Interviewer: The target is a JAB domain-containing protein: MCSFHYEAEVTFRLAMPFHLTRIQYDQIVAQARDEAPLECCGIVGGRGDQAQKVYAARNADKSRVHYTIEPKDMLDATRDIEDVNEWEISAFFHSHPASDAYPSPTDVREAVQSGYSECSRFIIVSLLNPEKPVMRCFWLRGGIVSEEALVVAGNERLGA

The starting design is a 94-residue minibinder: DAEDEYEELADRLARIRDADLEEVVEVLESLVDIFRRSEEAREEFVELFGSIDFEEIIEEMMEDAEDESPSQRRLAFRAFNAYLRLRRIARRAR

In silico complex, binder last:
């Protein structure tokens, strides 16, 4: 039987939180609200488990139930993240204007097909209740949904 | 034969600026597959890949595809996604 310490340490590493500032959180929610009832989308550049910058993108699908990040916006964000700032693409985000903050089968399939599911998180904002948005963060490695805790801090850089 | 495949791919890469969008997609997706299969092949191709300004090529193709059919826009998206996957892998290999 594995010790509690060993199992807790492994679980903690897999569930280590991703950190947004309040400003970054508010940017994502505002975009989701502004574009509802269409799905919004975008990119988060960062280092390790800390977000550094939110990049709004156009949804090329212009759809209530599907998103594709406009390629020009994706290219511009990638240049700023990787070339200018030497960050990583820490996450993609999109909104669910009329459903829960959980990846659909289509979300999972397309994340795997993109190749980003192995190296980037997927953040989903639900506006099922527009006055009380729900934001959740997932890894979709190999098509397996694994939730990562999301911490929002008021300008504090260390995880709470 | 793996050596014939690599030589053919290198020739296609060398001529990529004259290629149409379907060829760009096919070459980039083939390179993604090679980068995933073999560290040695990845090392062989990473400098050639990095010497080609794919961002310029794909950006021009996206601009051209903006007024084209949905199928052309889908091909441009595929080329772009393959390029970004390769760019990520090439960054890691540095």
């Amino acid at each position: 039987m594995c010790s509690f310490h060993y199992e807790a340490e492994v679980t903690f590493r897999l569930a280590m939180p991703f950190h947004l500032t309040r400003i970054q959180y508010d940017q994502i929610v505002a975009q989701a609200r502004d574009e509802a009832p269409l799905e919004c989308c975008g990119i988060v550049g960062g280092r390790g488990d800390q977000a550094q910058k939110v990049y709004a993108a156009r949804n090329a699908d212009k759809s209530r139930v599907h998103y594709t990040i406009e390629p020009k916006d994706m290219l511009d964000a990638t240049r700023d993240i990787e070339d200018v700032n030497e960050w990583e693409i820490s996450a993609f985000f999109h909104s669910h204007p009329a459903s829960d903050a959980y990846p659909s089968p289509t979300d999972v399939r397309e994340a795997v097909q993109s190749g980003y599911s192995e190296c980037s998180r997927f953040i989903i904002v639900s506006l099922l209740n527009p006055e009380k948005p729900v934001m959740r963060c997932f890894w979709l490695r190999g098509g397996i949904v694994s939730e990562e805790a999301l911490v929002v801090a008021g300008n504090e850089r260390l995880g709470a | 034969d793996a050596e014939d495949e690599y030589e053919e791919l290198a020739d296609r890469l060398a001529r990529i600026r004259d290629a149409d969008l379907e060829e760009v997609v096919e070459v980039l997706e083939s390179l993604v597959d090679i980068f995933r299969r073999s560290e040695e092949a990845r090392e062989e191709f990473v400098e050639l890949f990095g010497s080609i300004d794919f961002e310029e090529i794909i950006e021009e193709m996206m601009e051209d595809a903006e007024d084209e059919s949905p199928s052309q826009r889908r091909l441009a998206f595929r080329a772009f996604n393959a390029y970004l996957r390769l760019r990520r892998i090439a960054r890691r290999a540095r």

How does it sit on the target?

Designer: It has no reliably predicted position yet. Every structure and binding outcome here is computed rather than measured. Each mutant is compared with the reference, the best design so far.

Interviewer: What happens with L84I and R87S, in the binder's fifth helix?

Designer: Neither original residue has an assignable contact. Computed binding goes down, and the binder remains unplaced, so no contact explains why.

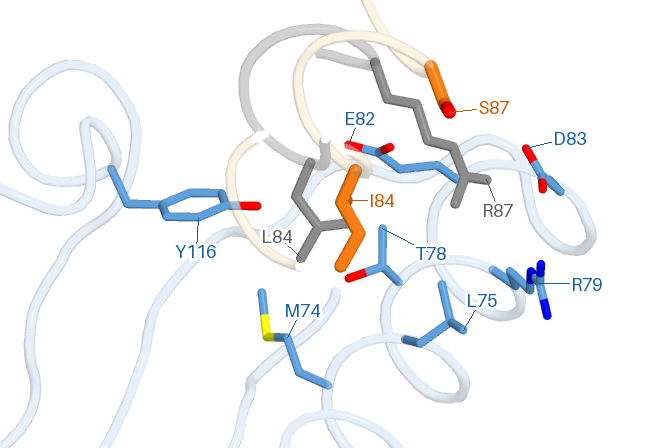
L84I and R87S near target M74, T78 and E82, with old side chains gray, new ones orange and target residues blue. Here and below, any dashes link polar atoms that lie close in one sampled model; the discussion ignores those that don't recur across predictions.

Interviewer: And R87Q alone?

Designer: This removes a positive charge with no known partner, and is expected to reduce affinity. Placement stays uncertain, but the arginine seems useful.

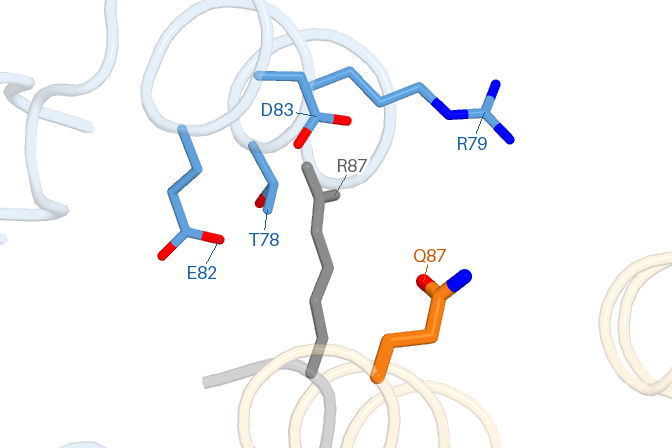
R87Q with target T78, R79, E82 and D83.

Interviewer: What about R85L and R88L, on the same helix?

Designer: Two arginines without defined contacts become hydrophobic, and computed binding is about level. A pose does emerge, with L85 against target G115 and L88 against target Y116 and C119, but the starting design remains the reference.

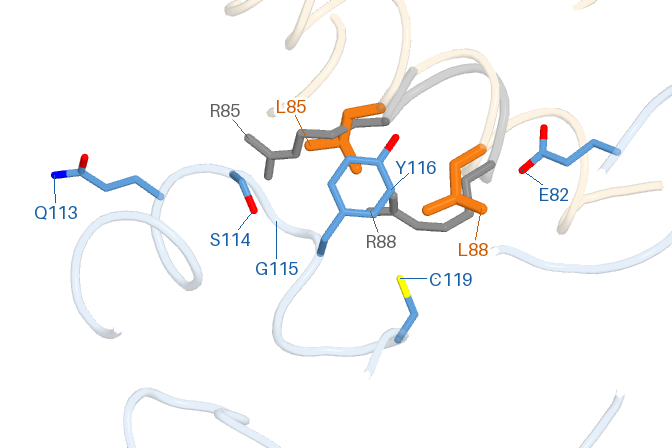
R85L and R88L with target G115, Y116 and C119.

Interviewer: Suppose E59K, in helix four, accompanies R87N?

Designer: Neither old side chain has an established partner. Computed binding falls, and without a dependable pose I cannot say why.

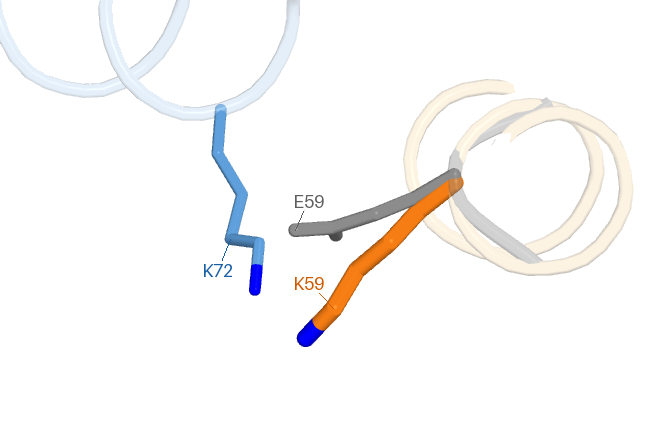
E59K near target K72, with the old binder laid onto the new pose.

Interviewer: How about F80V with R85A?

Designer: Both shrink fifth-helix residues whose contacts are undefined. Computed binding rises sharply, making this the reference. The binder now docks with V80 against target P71 and M74, while A85 has no lasting contact. Less bulk may let the helix settle, though neither replacement is isolated.

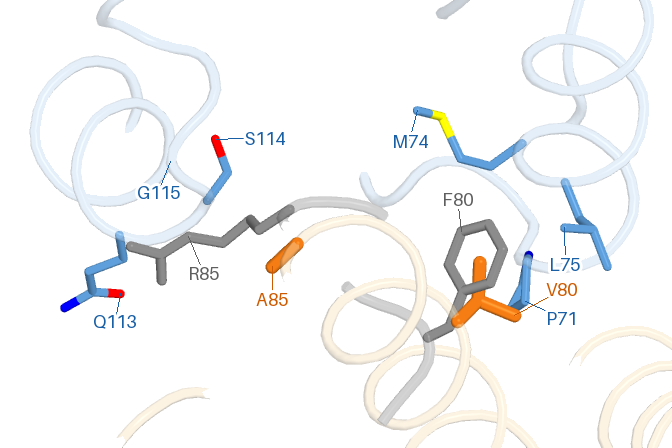
F80V and R85A with target P71, M74 and G115.

Interviewer: From there, what do F77N, R87M and R88K do?

Designer: F77 rests on target T68 and P71, and R87 forms salt bridges with target E82 and D83. R88 hydrogen-bonds to the target's S114 backbone and to Y116, which it also lies against. The mutant is expected to reduce affinity greatly. Its placement becomes uncertain, plausibly because hydrophobic and polar anchors are disturbed together.

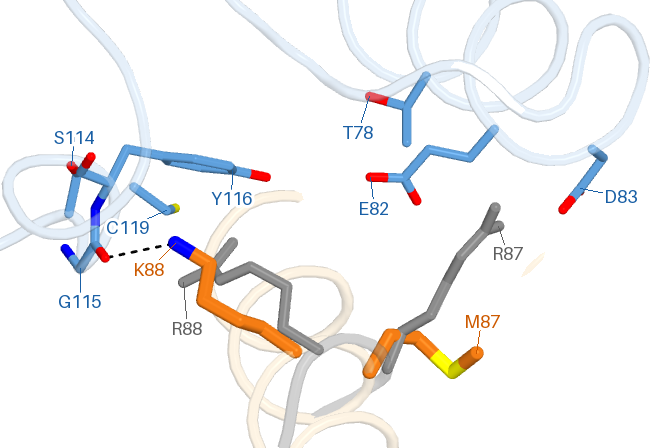
R87M and R88K with target E82, D83, S114 and Y116.

Interviewer: And I58K, Y83R and R87F?

Designer: I58 has no consistent target contact, Y83 leans on target L75, and R87 holds the acidic pair. Computed binding drops steeply, leaving no trustworthy pose. Phenylalanine cannot form salt bridges, although the added charges could also contribute.

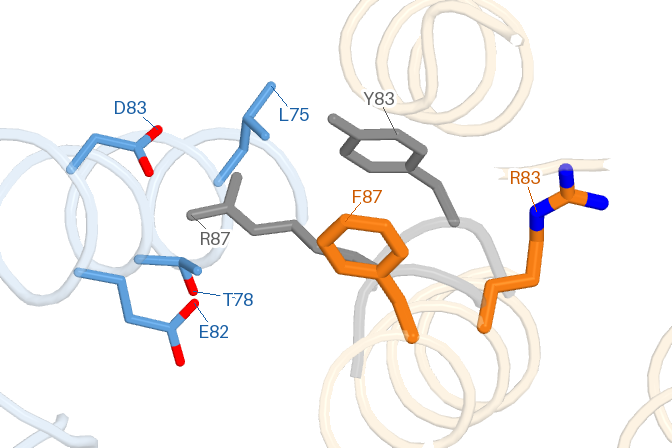
Y83R and R87F with target L75, E82 and D83.

Interviewer: What of E59M, F77V and R87Y?

Designer: E59 touches target L75 and pairs with target R79, near the like-charged D76. F77 covers target T68 and P71, and R87 bridges the two acids. Computed binding goes down. M59 meets target K72 and L75, V77 touches target T68, and Y87 hydrogen-bonds to target D83. R88 also loses its hydrogen bond to target Y116. The new contacts probably cannot repay the lost salt bridges.

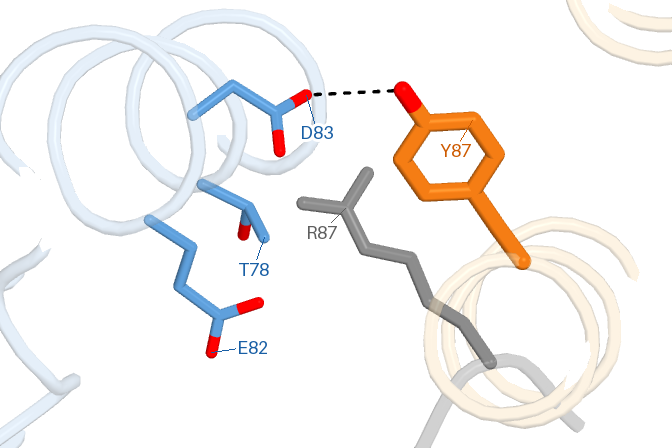
R87Y with target T78, E82 and D83.

Interviewer: How does F77L with V80M fare?

Designer: Both old residues touch target P71, with F77 also on target T68 and V80 on target M74. The pair is expected to reduce affinity. L77 now meets target A60 and P71, and M80 target P71 and L75. R88 gains target E82 and C119 but loses its Y116 hydrogen bond, while Y83 leaves target L75. The longer methionine may change how the helix sits.

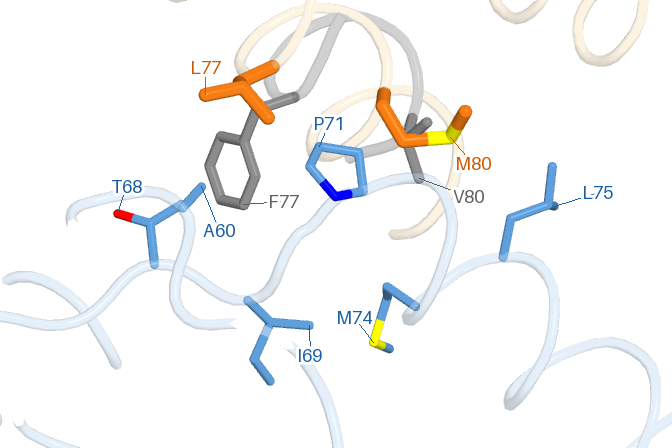
F77L and V80M with target A60, P71 and L75.

Interviewer: And F77V by itself?

Designer: It removes the ring lying on target T68 and P71. Computed binding goes up, and this becomes the reference. Valine keeps both contacts, so a compact side chain may simply fit better. The earlier setback with F77V therefore probably comes from its companions.

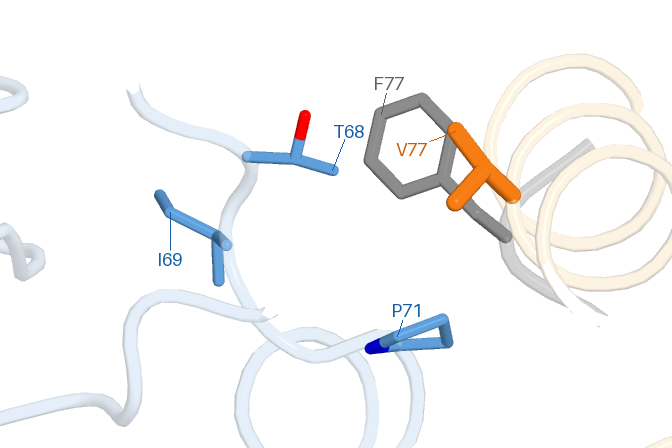
F77V with target T68, I69 and P71.

Interviewer: What does L84F do?

Designer: L84 sits against M74 and T78 on the target's helix. Computed binding hardly moves, so the reference stands. F84 meets target L75 and T78, and the binder shifts. R74, A76 and R88 gain target D61, P71 and E82 respectively, while V80 and Y83 lose packing. These changes may cancel out.

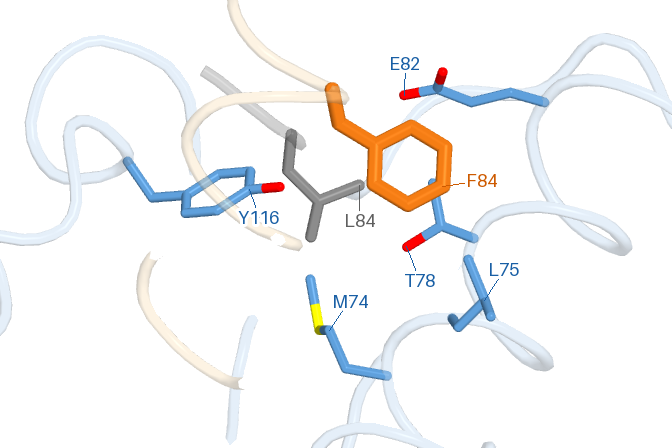
L84F with target M74, L75 and T78.

Interviewer: What about V77A?

Designer: V77 contacts target T68 and P71, and trimming it is expected to reduce affinity. Alanine only grazes target P71, and R88 loses the target's S114 backbone and G115. A methyl group seems too small here.

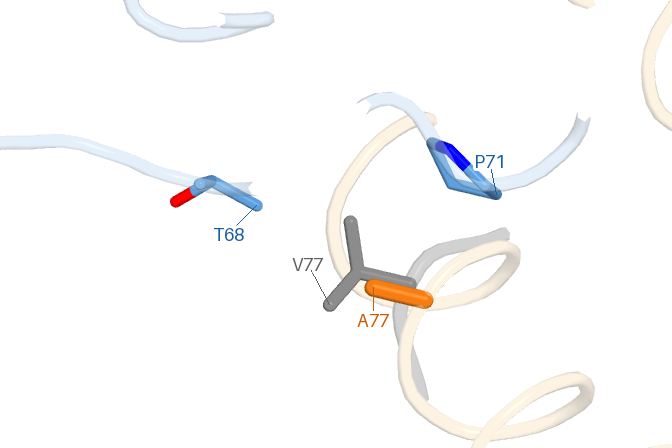
V77A with target T68 and P71.

Interviewer: And E55K, E59N and Y83K together?

Designer: Both glutamates pair with target R79, E59 also with target K72, and E55 and Y83 touch target L75. Computed binding plunges, and the docking becomes unreliable. Removing acids and adding lysines beside basic target residues probably turns attraction into repulsion.

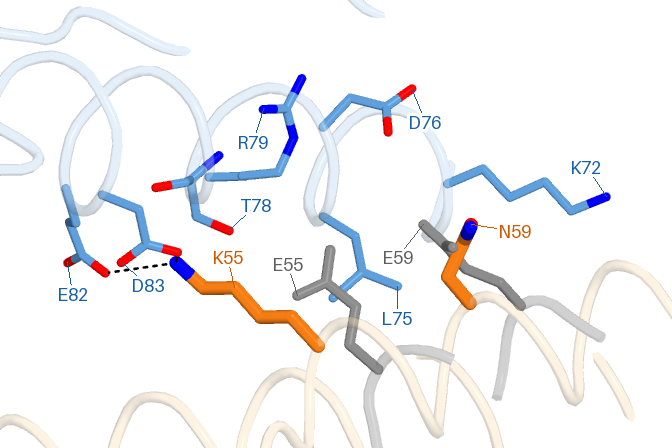
E55K and E59N with target K72, L75 and R79.

Interviewer: How about E59W alone?

Designer: E59 bridges target K72 and R79 but lies near target D76. Predicted affinity is essentially unchanged, and the reference stays. Tryptophan lies across target K72, L75 and D76, so packing and relief from repulsion may offset the missing salt bridges.

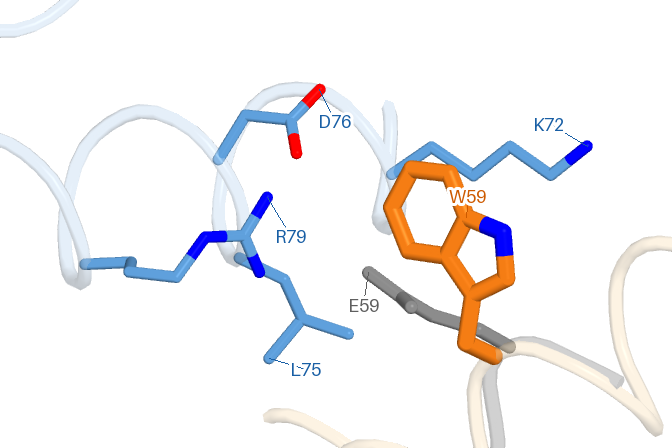
E59W with target K72, L75, D76 and R79.

Interviewer: What follows from E7R, L84F and R87Q?

Designer: E7, in helix one, has no regular target partner. L84 touches target M74 and T78, and R87 pairs with target E82 and D83. Computed binding falls a long way, with no credible pose. Since L84F alone is neutral and R87Q also hurts the starting design, losing the arginine is the likeliest cause.

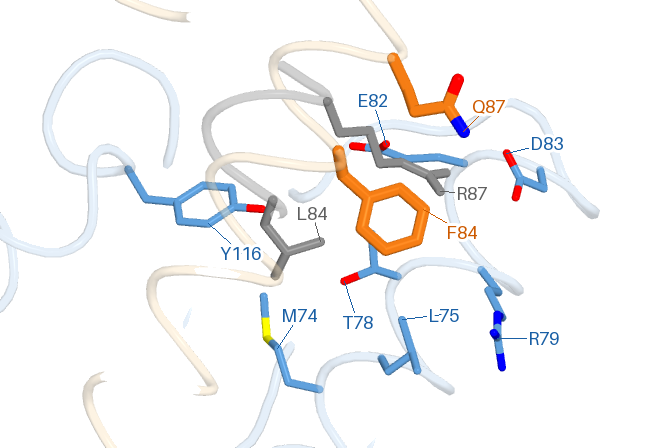
L84F and R87Q with target T78, E82 and D83.

Interviewer: And I57V, S71L and V77N?

Designer: Only V77 steadily touches the target, at T68 and P71. This mutant is expected to reduce affinity. V57 and L71 find no partners, N77 merely brushes the valine's, and R88 leaves target G115. Polar asparagine probably suits this patch poorly.

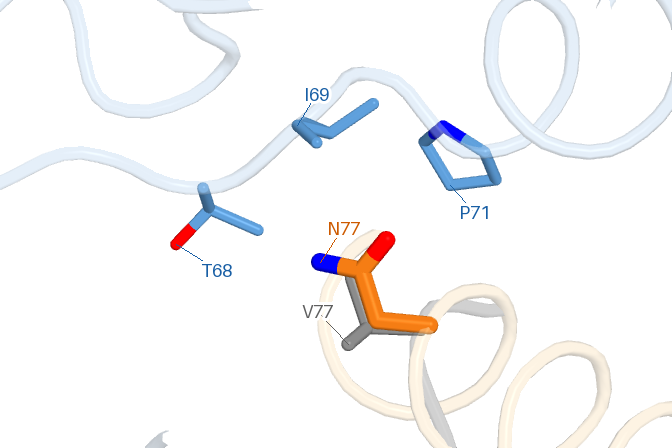
V77N with target T68, I69 and P71.

Interviewer: What about A41L with L84F?

Designer: A41, in helix three, has no stable target contact, while L84 meets target M74 and T78. Computed binding declines. The pose shifts, putting F84 on target L75 and T78. Y83 loses target L75, and R88 exchanges target S114 and G115 for E82. L41 gains no contact, so its effect may come through the binder's own fold.

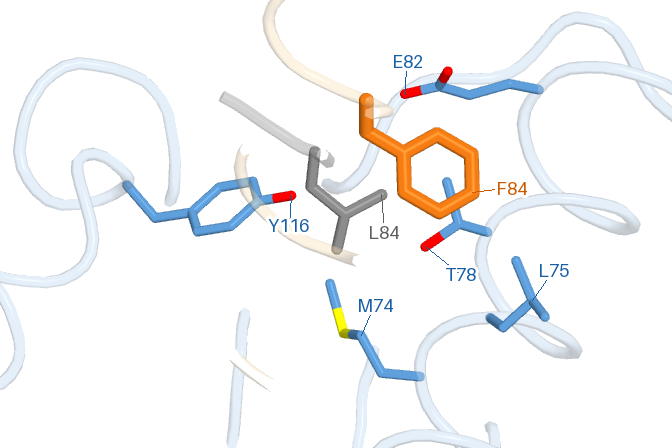
L84F with target M74, L75, T78 and E82.

Interviewer: And M62V, P70L and L84F?

Designer: M62 lies on target P71 and K72, P70 has no steady partner, and L84 touches target M74 and T78. The combination is expected to enhance affinity greatly, and becomes the reference. V62 adds target L75, L70 reaches the target loop at A60 and D61, and F84 covers target L75 and T78. As the binder shifts, R73 meets target P71, and R74 bonds with target D61 and T68. E59 moves away from target K72 and D76, and V80 leaves target P71. Engaging the loop may explain the gain, but no single replacement can take the credit.

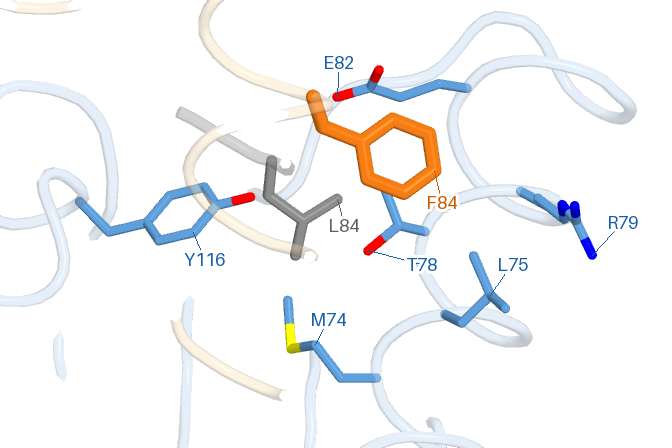
L84F with target M74, L75, T78 and R79.

Interviewer: Which design is best overall?

Designer: That one, carrying M62V, P70L, F77V, F80V, L84F and R85A: DAEDEYEELADRLARIRDADLEEVVEVLESLVDIFRRSEEAREEFVELFGSIDFEEIIEEMVEDAEDESLSQRRLAVRAVNAYFALRRIARRAR

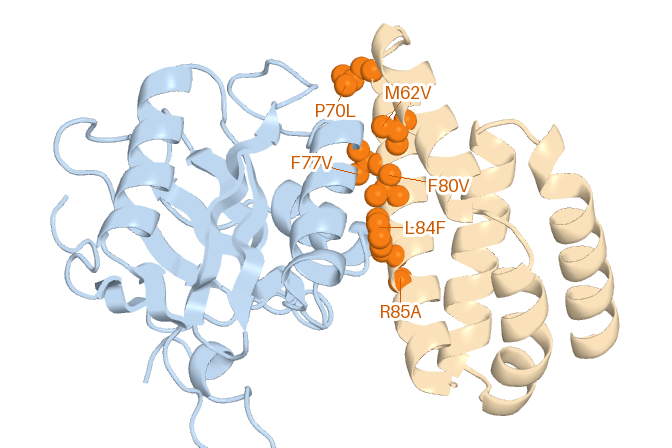
The final complex, with the target pale blue, the binder pale orange and side chains differing from the start as orange spheres.

Interviewer: So what does this target want from a binder?

Designer: The predictions favor a hydrophobic face on helices four and five. Compact valines at 62, 77 and 80 cover the target's P71, M74 and L75 patch, flanked by L70 on the loop and F84 on target L75 and T78, though F84 brings no gain alone.

Around that face they favor complementary charges: E55 and E59 toward target R79, R73 toward target E70, R74 toward target D61, and R87, R88 and R91 toward target E82 and D83, with R88 also holding target Y116. Binder position 59 tolerates tryptophan. They disfavor replacing R87, making position 77 tiny or polar, and swapping acids for positive charge near the target's K72 and R79.